Side chains at the interface of a minibinder and UmuD

A tryptophan on a strand of UmuD, a subunit of DNA polymerase V from Pseudomonadota, is the most distinctive residue of this target site. Around it lie aromatic and valine side chains, bordered by acidic residues.

Target sequence: MGERAYRGDETTGFQSPAQDHIEAVPDLTELLELRRPQRYAVRVKGNGLRARGIHSGDILVVNSDAEPQSGKVCVAFVHGDVLLAVLIEKDGEWWLEPASQPAQPMGEDTEVWAMIAALVRTDV

Starting minibinder: SAEKYRRVFEDLAEALERMVEEGGDENAERLIEFIRDFAEREGPSEENYFVIIRAILEFGAEYKGDKAYVRELVRIIRRGR

Predicted structure:
């Protein structure tokens, strides 16, 4: 059986083989859990986290009830500024690395407000 | 409980009033009215706390004055968590 073409005769209208597929998903409100009071959308201003795939104008769904996760992006209050920052656990302590700034330890004037749960980009 | 959220809303409005008295800020004035009208109309609750906190985040993101005021607002909202 050396002919490569004979696999096609058993297809009867099923999904194409070896293709990227789409799948049905729940509606976006349900998928993103936007009816929960801890979940809401914010718009990104600036490109300081572009290396992480976050662009100015992106919409981020945030979750203020999420547990902190090292290496992930959060919304934080940092000395009176509202910033996006990478949250880092280092030697048993939490650090914030705002965009374009070095990491700083969390203290009295810093607060992780929410972790990023989803990114929506309408301008693709 | 509802009582802690009511206190948070009241304390936020009072802090913003001091901000307006000391430096003047049209956005702070509008936020005071929003918090008080919203709290009276909708009542204190966890869901409504997050609505107010979203407004505080938006205010803080645009505010260009003395950041000590924003730090005070953050301390107040922390009490509702």
């Amino acid at each position: 059986m050396g002919e490569r073409a004979y696999r096609g005769d058993e297809t009867t209208g099923f999904q194409s083989p070896a293709q990227d597929h789409i799948e049905a998903v729940p509606d976006l409100t349900e998928l993103l859990e936007l009816r929960r009071p801890q979940r809401y959308a914010v718009r990104v201003k600036g490109n300081g986290l572009r290396a992480r795939g976050i662009h100015s104008g992106d919409i981020l769904v945030v979750n203020s009830d999420a547990e902190p996760q090292s290496g992930k992006v959060c919304v934080a209050f940092v000395h009176g500024d509202v910033l996006l920052a990478v949250l880092i656990e280092k030697d048993g302590e939490w650090w914030l690395e705002p965009a374009s700034q070095p990491a700083q330890p969390m203290g009295e004037d810093t607060e992780v407000w929410a972790m990023i749960a989803a990114l929506v980009r309408t301008d693709v | 409980s509802a009582e802690k959220y009511r206190r948070v809303f009241e304390d936020l409005a009072e802090a913003l009033e001091r901000m307006v008295e000391e430096g003047g800020d049209e956005n702070a004035e509008r936020l005071i009215e929003f918090i008080r009208d919203f709290a009276e109309r909708e009542g204190p609750s966890e869901e409504n706390y997050f609505v107010i906190i979203r407004a505080i985040l938006e205010f803080g993101a645009e505010y260009k004055g003395d950041k000590a005021y924003v730090r005070e607002l953050v301390r107040i909202i922390r009490r509702g968590r």

Every structure and binding outcome here is a computer prediction, and none comes from an experiment. At the start, binder helix 3 lies across target P37, Y40, F77, V82 and W113, while helix 4 offers positive charges to target D81, D109 and E111. Each candidate makes substitutions in the running best binder, and they carry forward only if the prediction improves.

Q: Is predicted binding lost with E47D+I77A?

A: No, a large gain is predicted, and this becomes the running best. Both shorter side chains keep their partners: D47 in helix 3 touches target P37, and A77 in helix 4 touches target W113. Binder I53 gains a backbone hydrogen bond to that tryptophan, and binder L57 reaches target V75. Less bulk may let the helices settle closer, though neither substitution is tested alone.

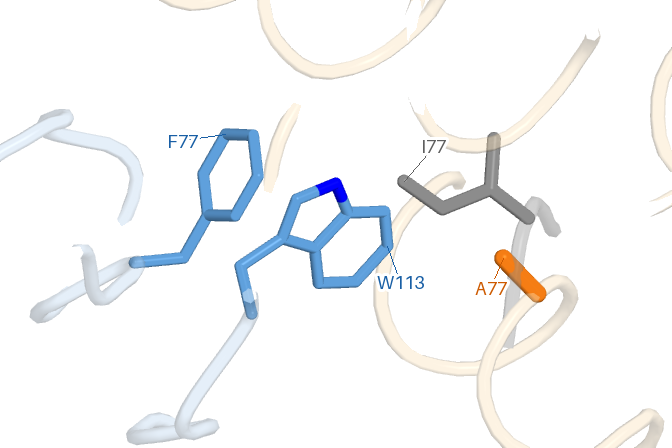
I77A beside target F77 and W113, with the old side chain gray, the new one orange and target residues blue. The close-ups each come from a single predicted structure, whose polar contacts are dashed; the discussion ignores those that don't recur across predictions.

Q: Does F50V+R78L leave predicted binding intact?

A: No, it severely impairs modelled binding. In helix 3, valine keeps target P37 and Q38 but misses S64 and D65, which the ring reaches. In helix 4, leucine gives up arginine's salt bridge to target E111 and its hydrogen bonds to the target backbone. Either loss could matter.

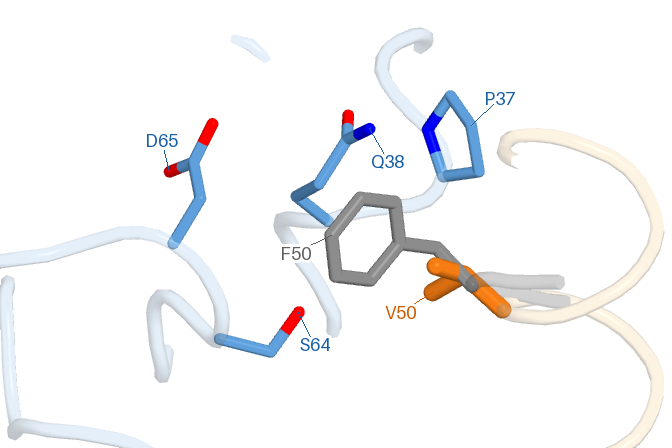
F50V with target P37, Q38, S64 and D65.

Q: What is the expected binding outcome of D47L+F50Y relative to the running best?

A: Likely much impaired. The binder cannot be placed reliably, so its new contacts are unknown. Leucine removes a charge beside target P37, and tyrosine adds a hydroxyl that may not fit there.

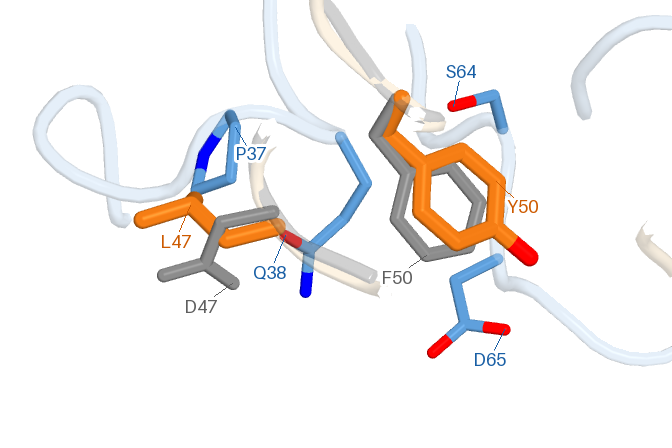
D47L+F50Y laid onto the earlier pose, by target P37, Q38, S64 and D65.

Q: Is modelled binding lost with K67T+R78Q?

A: Yes, predicted binding declines. These neutral helix 4 residues lose the salt bridges to target D81 and E111. The binder adopts a different pose, with T67 on target W113 and Q78 on target Y40, suggesting that the charges help orient the helix.

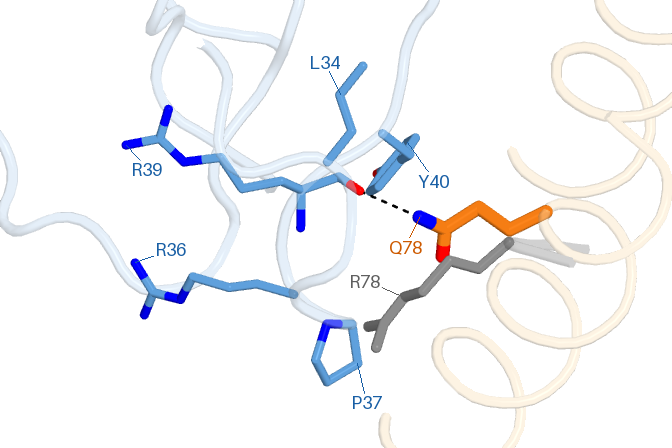
R78Q near target L34, R36, P37, R39 and Y40, with the old binder laid onto the new pose.

Q: Does I32K+I53K leave modelled binding intact?

A: No, the prediction is far worse. Position 32 in helix 2 has no lasting target contact. K53 in helix 3 still touches target W113 and adds a salt bridge to target E111, but the pose shifts and binder D47 leaves target P37. The new pairing may draw the helix out of place.

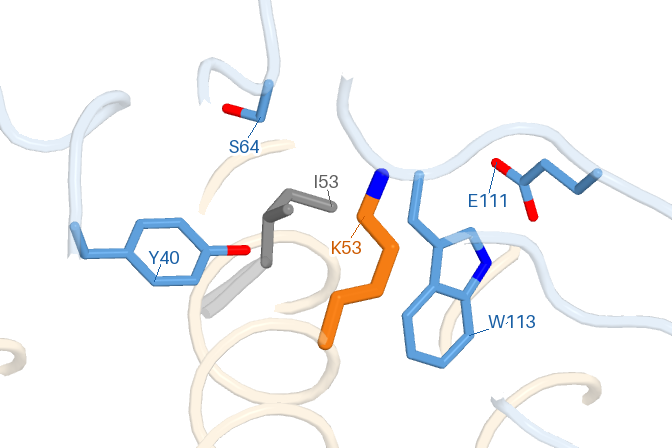
I53K with target Y40, S64, E111 and W113.

Q: How is R54K+G60I expected to bind relative to the running best?

A: Likely far more weakly. In helix 3, K54 keeps arginine's contact with target Y40, while I60 presses on target F77 and V82, which glycine only grazes. Binder I53 loses its hydrogen bond to target W113 and binder I56 loses its packing there, so the added bulk may wedge the helix away.

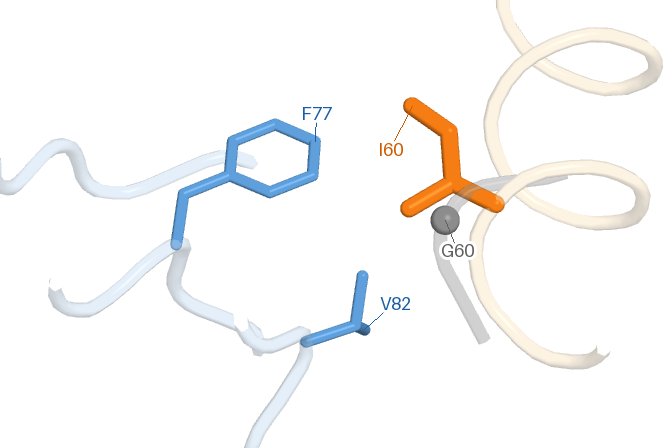
G60I with target F77 and V82.

Q: Is predicted binding lost with G23S+L57F?

A: No, it is predicted to be preserved, and the running best stands. Position 23 in helix 1 lies off the interface. In helix 3, F57 keeps leucine's hydrophobic partners and adds target V42, a gain perhaps offset by losing the binder's I53 hydrogen bond and I56 contact with target W113.

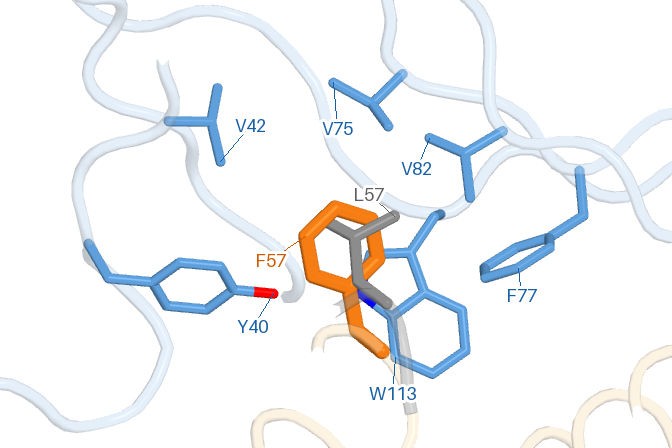
L57F among target Y40, V42, V75, F77, V82 and W113.

Q: Does F50N+R71K leave expected binding intact?

A: No, predicted binding falls sharply. The small, polar N50 retains only target P37. K71 in helix 4 preserves the salt bridge to target D109, making the missing ring the likelier cause. Helix 3 also loses contacts with target Y40 and W113.

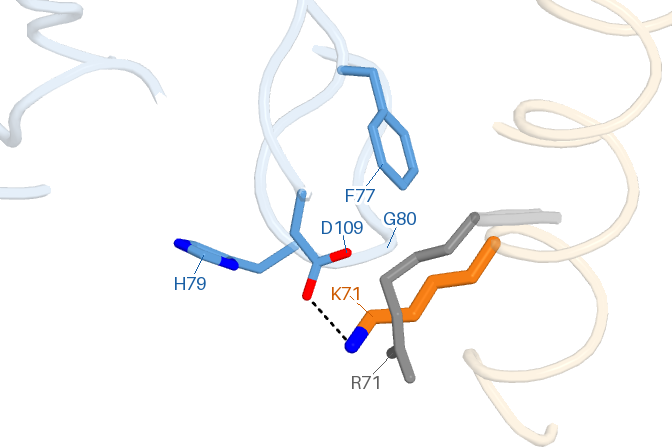
R71K with target F77, H79, G80 and D109.

Q: What binding outcome is expected of G60W+R75Y against the running best?

A: Likely greatly impaired. W60 meets target V82 and W113, but binder L57 loses target F77, again suggesting crowding at position 60. In helix 4, Y75 trades a salt bridge with target D109 for a glancing touch on target E108.

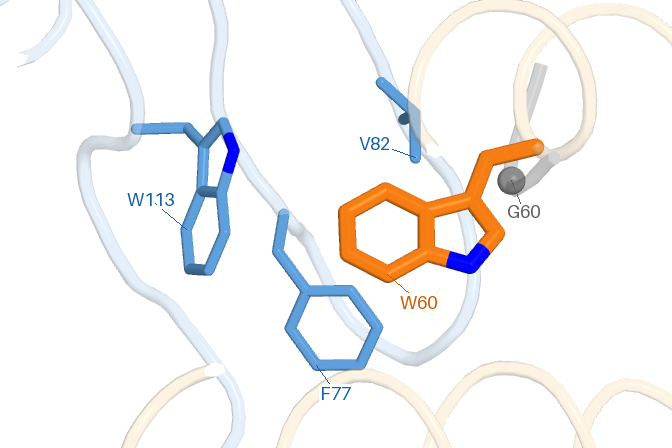
G60W with target F77, V82 and W113.

Q: Is computed binding lost with D47A+F50S?

A: Yes, it declines steeply in the prediction, and no dependable pose emerges. Both side chains shrink where helix 3 covers the target's P37 loop, plausibly leaving too little surface to hold it.

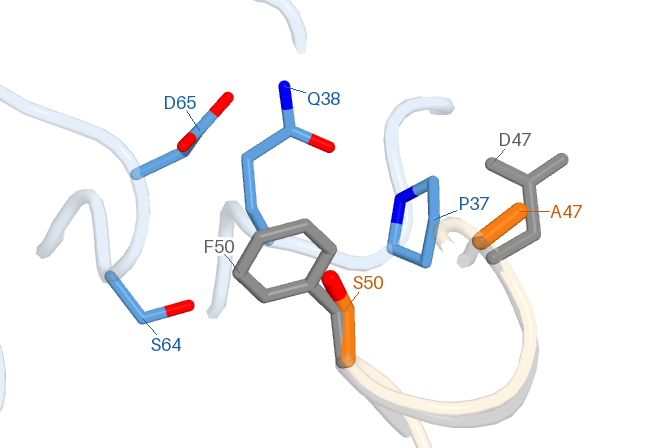
D47A+F50S laid onto the earlier pose, by target P37, Q38, S64 and D65.

Q: Does L57F+R81D leave predicted binding intact?

A: No, it impairs modelled binding. F57 again adds target V42, and its earlier neutral showing points to R81D. The binder's terminal arginine pairs with target E111 and hydrogen bonds to the backbone of target S64 and W113. Aspartate does neither and brings negative charge to an acidic surface.

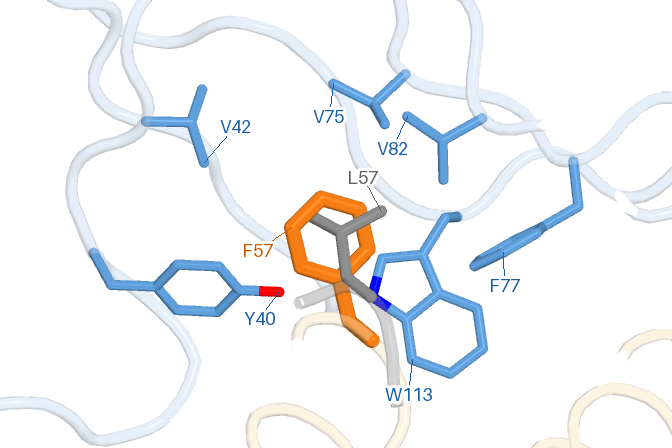
L57F with target Y40, V42, V75, F77, V82 and W113.

Q: How is A61D+V74I expected to compare with the running best?

A: Likely far worse, with no trustworthy placement. In the running best, A61 in helix 3 rests on target V82, and V74 in helix 4 on target F77, E111 and W113. A carboxylate beside valine or extra bulk between the rings could be costly.

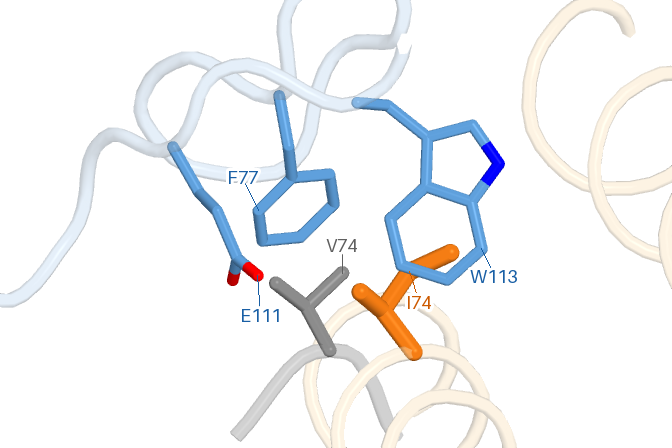
V74I with target F77, E111 and W113.

Q: Is modelled binding lost with D25S+E29R?

A: No, the prediction is about the same, and neither substitution is kept. Loop position 25 and helix 2 position 29 make no persistent target contact before or after, which probably explains why their charges matter little.

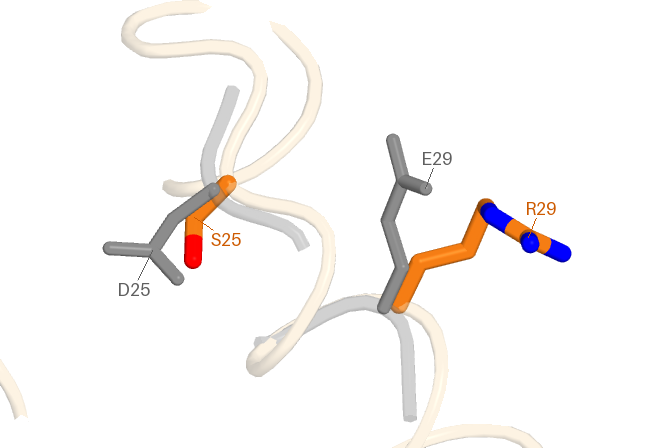
D25S+E29R, with no target residue near enough to draw.

Q: Does R71N+A77M leave computed binding intact?

A: No, predicted binding weakens. N71 hydrogen bonds to the backbone of target G80 but forfeits the salt bridge to target D109. M77 still touches target W113, restoring bulk where alanine may fit better.

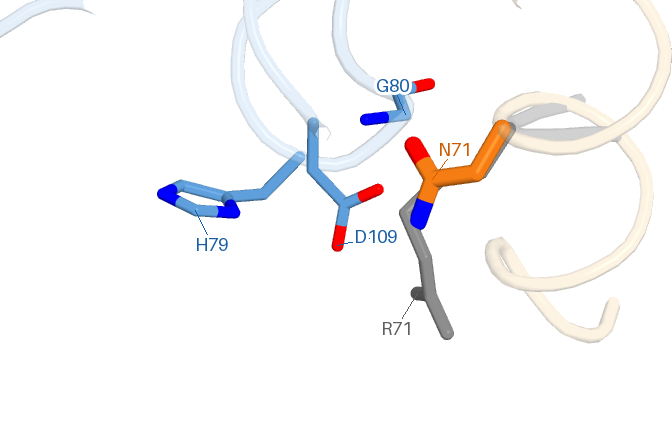
R71N with target H79, G80 and D109.

Q: What is the expected outcome of K67H+R75N relative to the running best?

A: Likely much weaker binding, and the pose is uncertain. The original helix 4 residues pair with target D81 and D109. Asparagine and a mostly neutral histidine probably cannot replace that attraction.

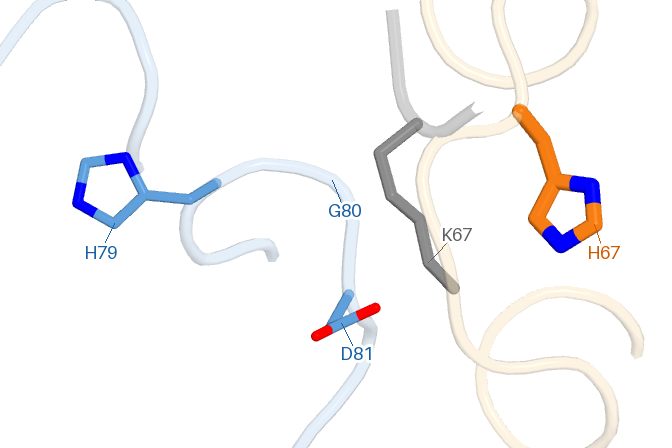
K67H with target H79, G80 and D81.

Q: Is predicted binding lost with L57H+A61K?

A: No, a gain is predicted, and this becomes the running best. H57 gives up target F77 and W113 but hydrogen bonds to target Y40 while staying against Y40, V75 and V82. K61 only brushes target V82, where alanine rests against it. The hydrogen bond is a plausible reason, although lysine may contribute.

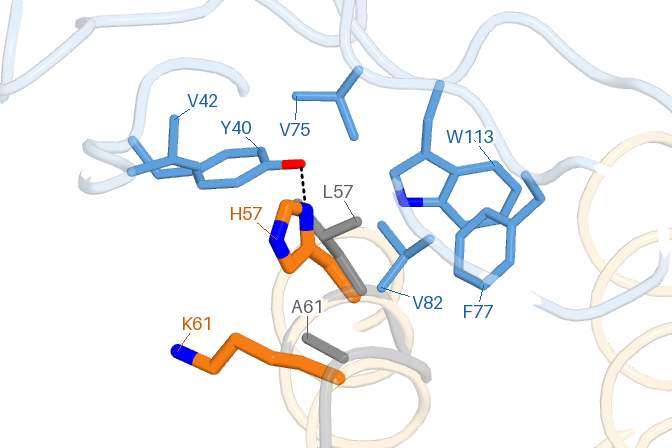
L57H+A61K among target Y40, V42, V75, F77, V82 and W113.

Q: Does I53K+Y69L leave modelled binding intact?

A: Yes, the prediction is essentially untouched, so the running best stays. Position 69 in helix 4 has no stable target contact. K53 remains on target W113 and now hydrogen bonds to the backbone of target S64 and W113, as binder R81 loses those bonds. This exchange may explain why lysine is tolerated in this background.

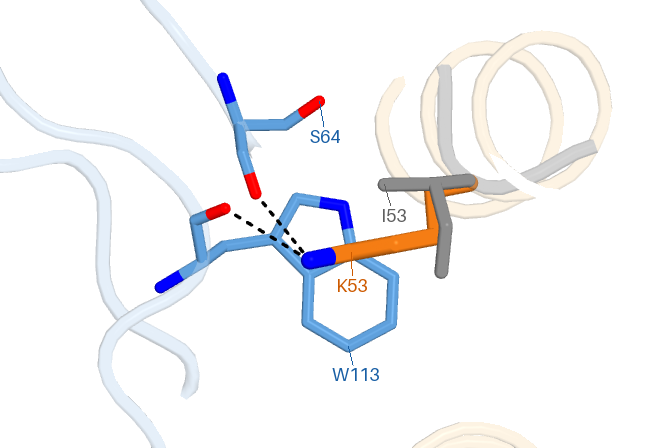
I53K with target S64 and W113.

Q: How is I32K+E46R expected to bind relative to the running best?

A: Likely better, and both substitutions carry forward. In helix 3, E46 sits near the like charge of target D65, whereas R46 forms a salt bridge with it. K32 stays off the interface, so turning repulsion into attraction is the probable cause.

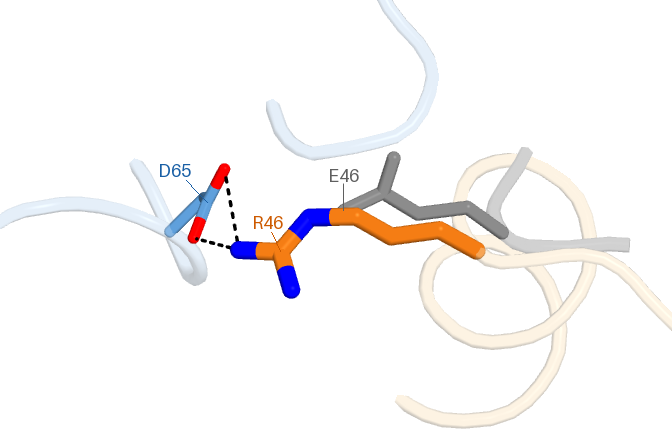
E46R with target D65.

Q: Is predicted binding lost with P44A+H57L?

A: Yes, modelled binding drops greatly. L57 regains target F77 and W113 but loses V42, V75 and the hydrogen bond to Y40, which supports a role for histidine. Loop position 44 has no steady partner on the target, though removing proline could loosen the approach to helix 3.

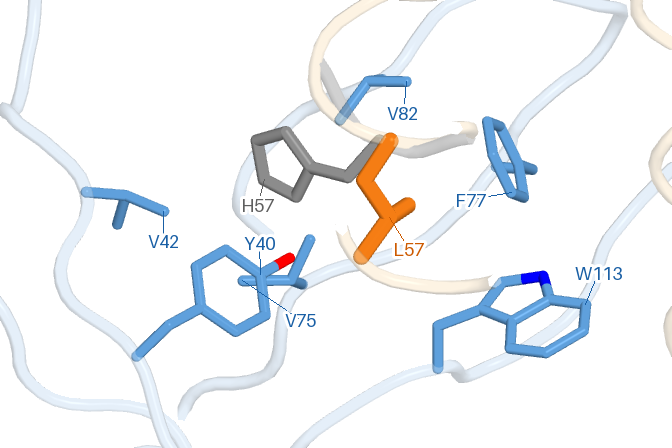
H57L among target Y40, V42, V75, F77, V82 and W113.

The best design overall carries I32K+E46R+D47, with D47 coming from E47D, together with L57H+A61K+I77A. It is predicted to bind far better than the start, with a confidently modelled interface.

Final sequence: SAEKYRRVFEDLAEALERMVEEGGDENAERLKEFIRDFAEREGPSRDNYFVIIRAIHEFGKEYKGDKAYVRELVRIARRGR

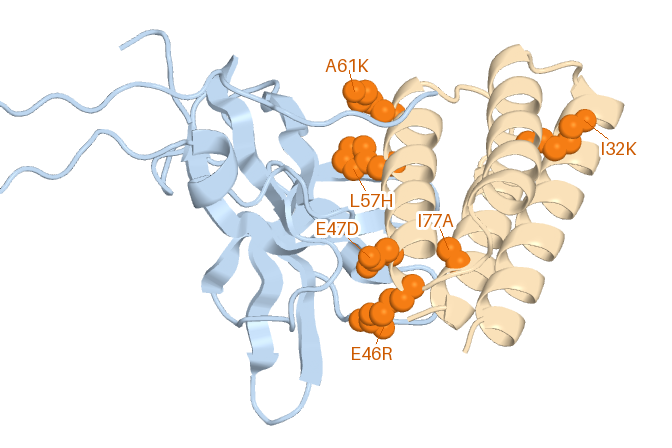
The final complex, with the target pale blue, the binder pale orange and side chains that differ from the start as orange spheres.

The predictions favor a closely fitted center. On binder helix 3, that means phenylalanine at 50 against target P37, Q38, S64 and D65, histidine at 57 hydrogen bonding to target Y40, and glycine at 60. Binder I53, I56, V74 and a small A77 cover target W113.

Around that center, they favor positive charges: binder R46 for target D65, K67 for target D81, R71 and R75 for target D109, and R78 and R81 for target E111. Since substitutions come in pairs, these individual preferences are inferences. The predictions argue against removing those charges, replacing binder F50, adding bulk at 60, 74 or 77, or placing an acid at 46, 61 or 81.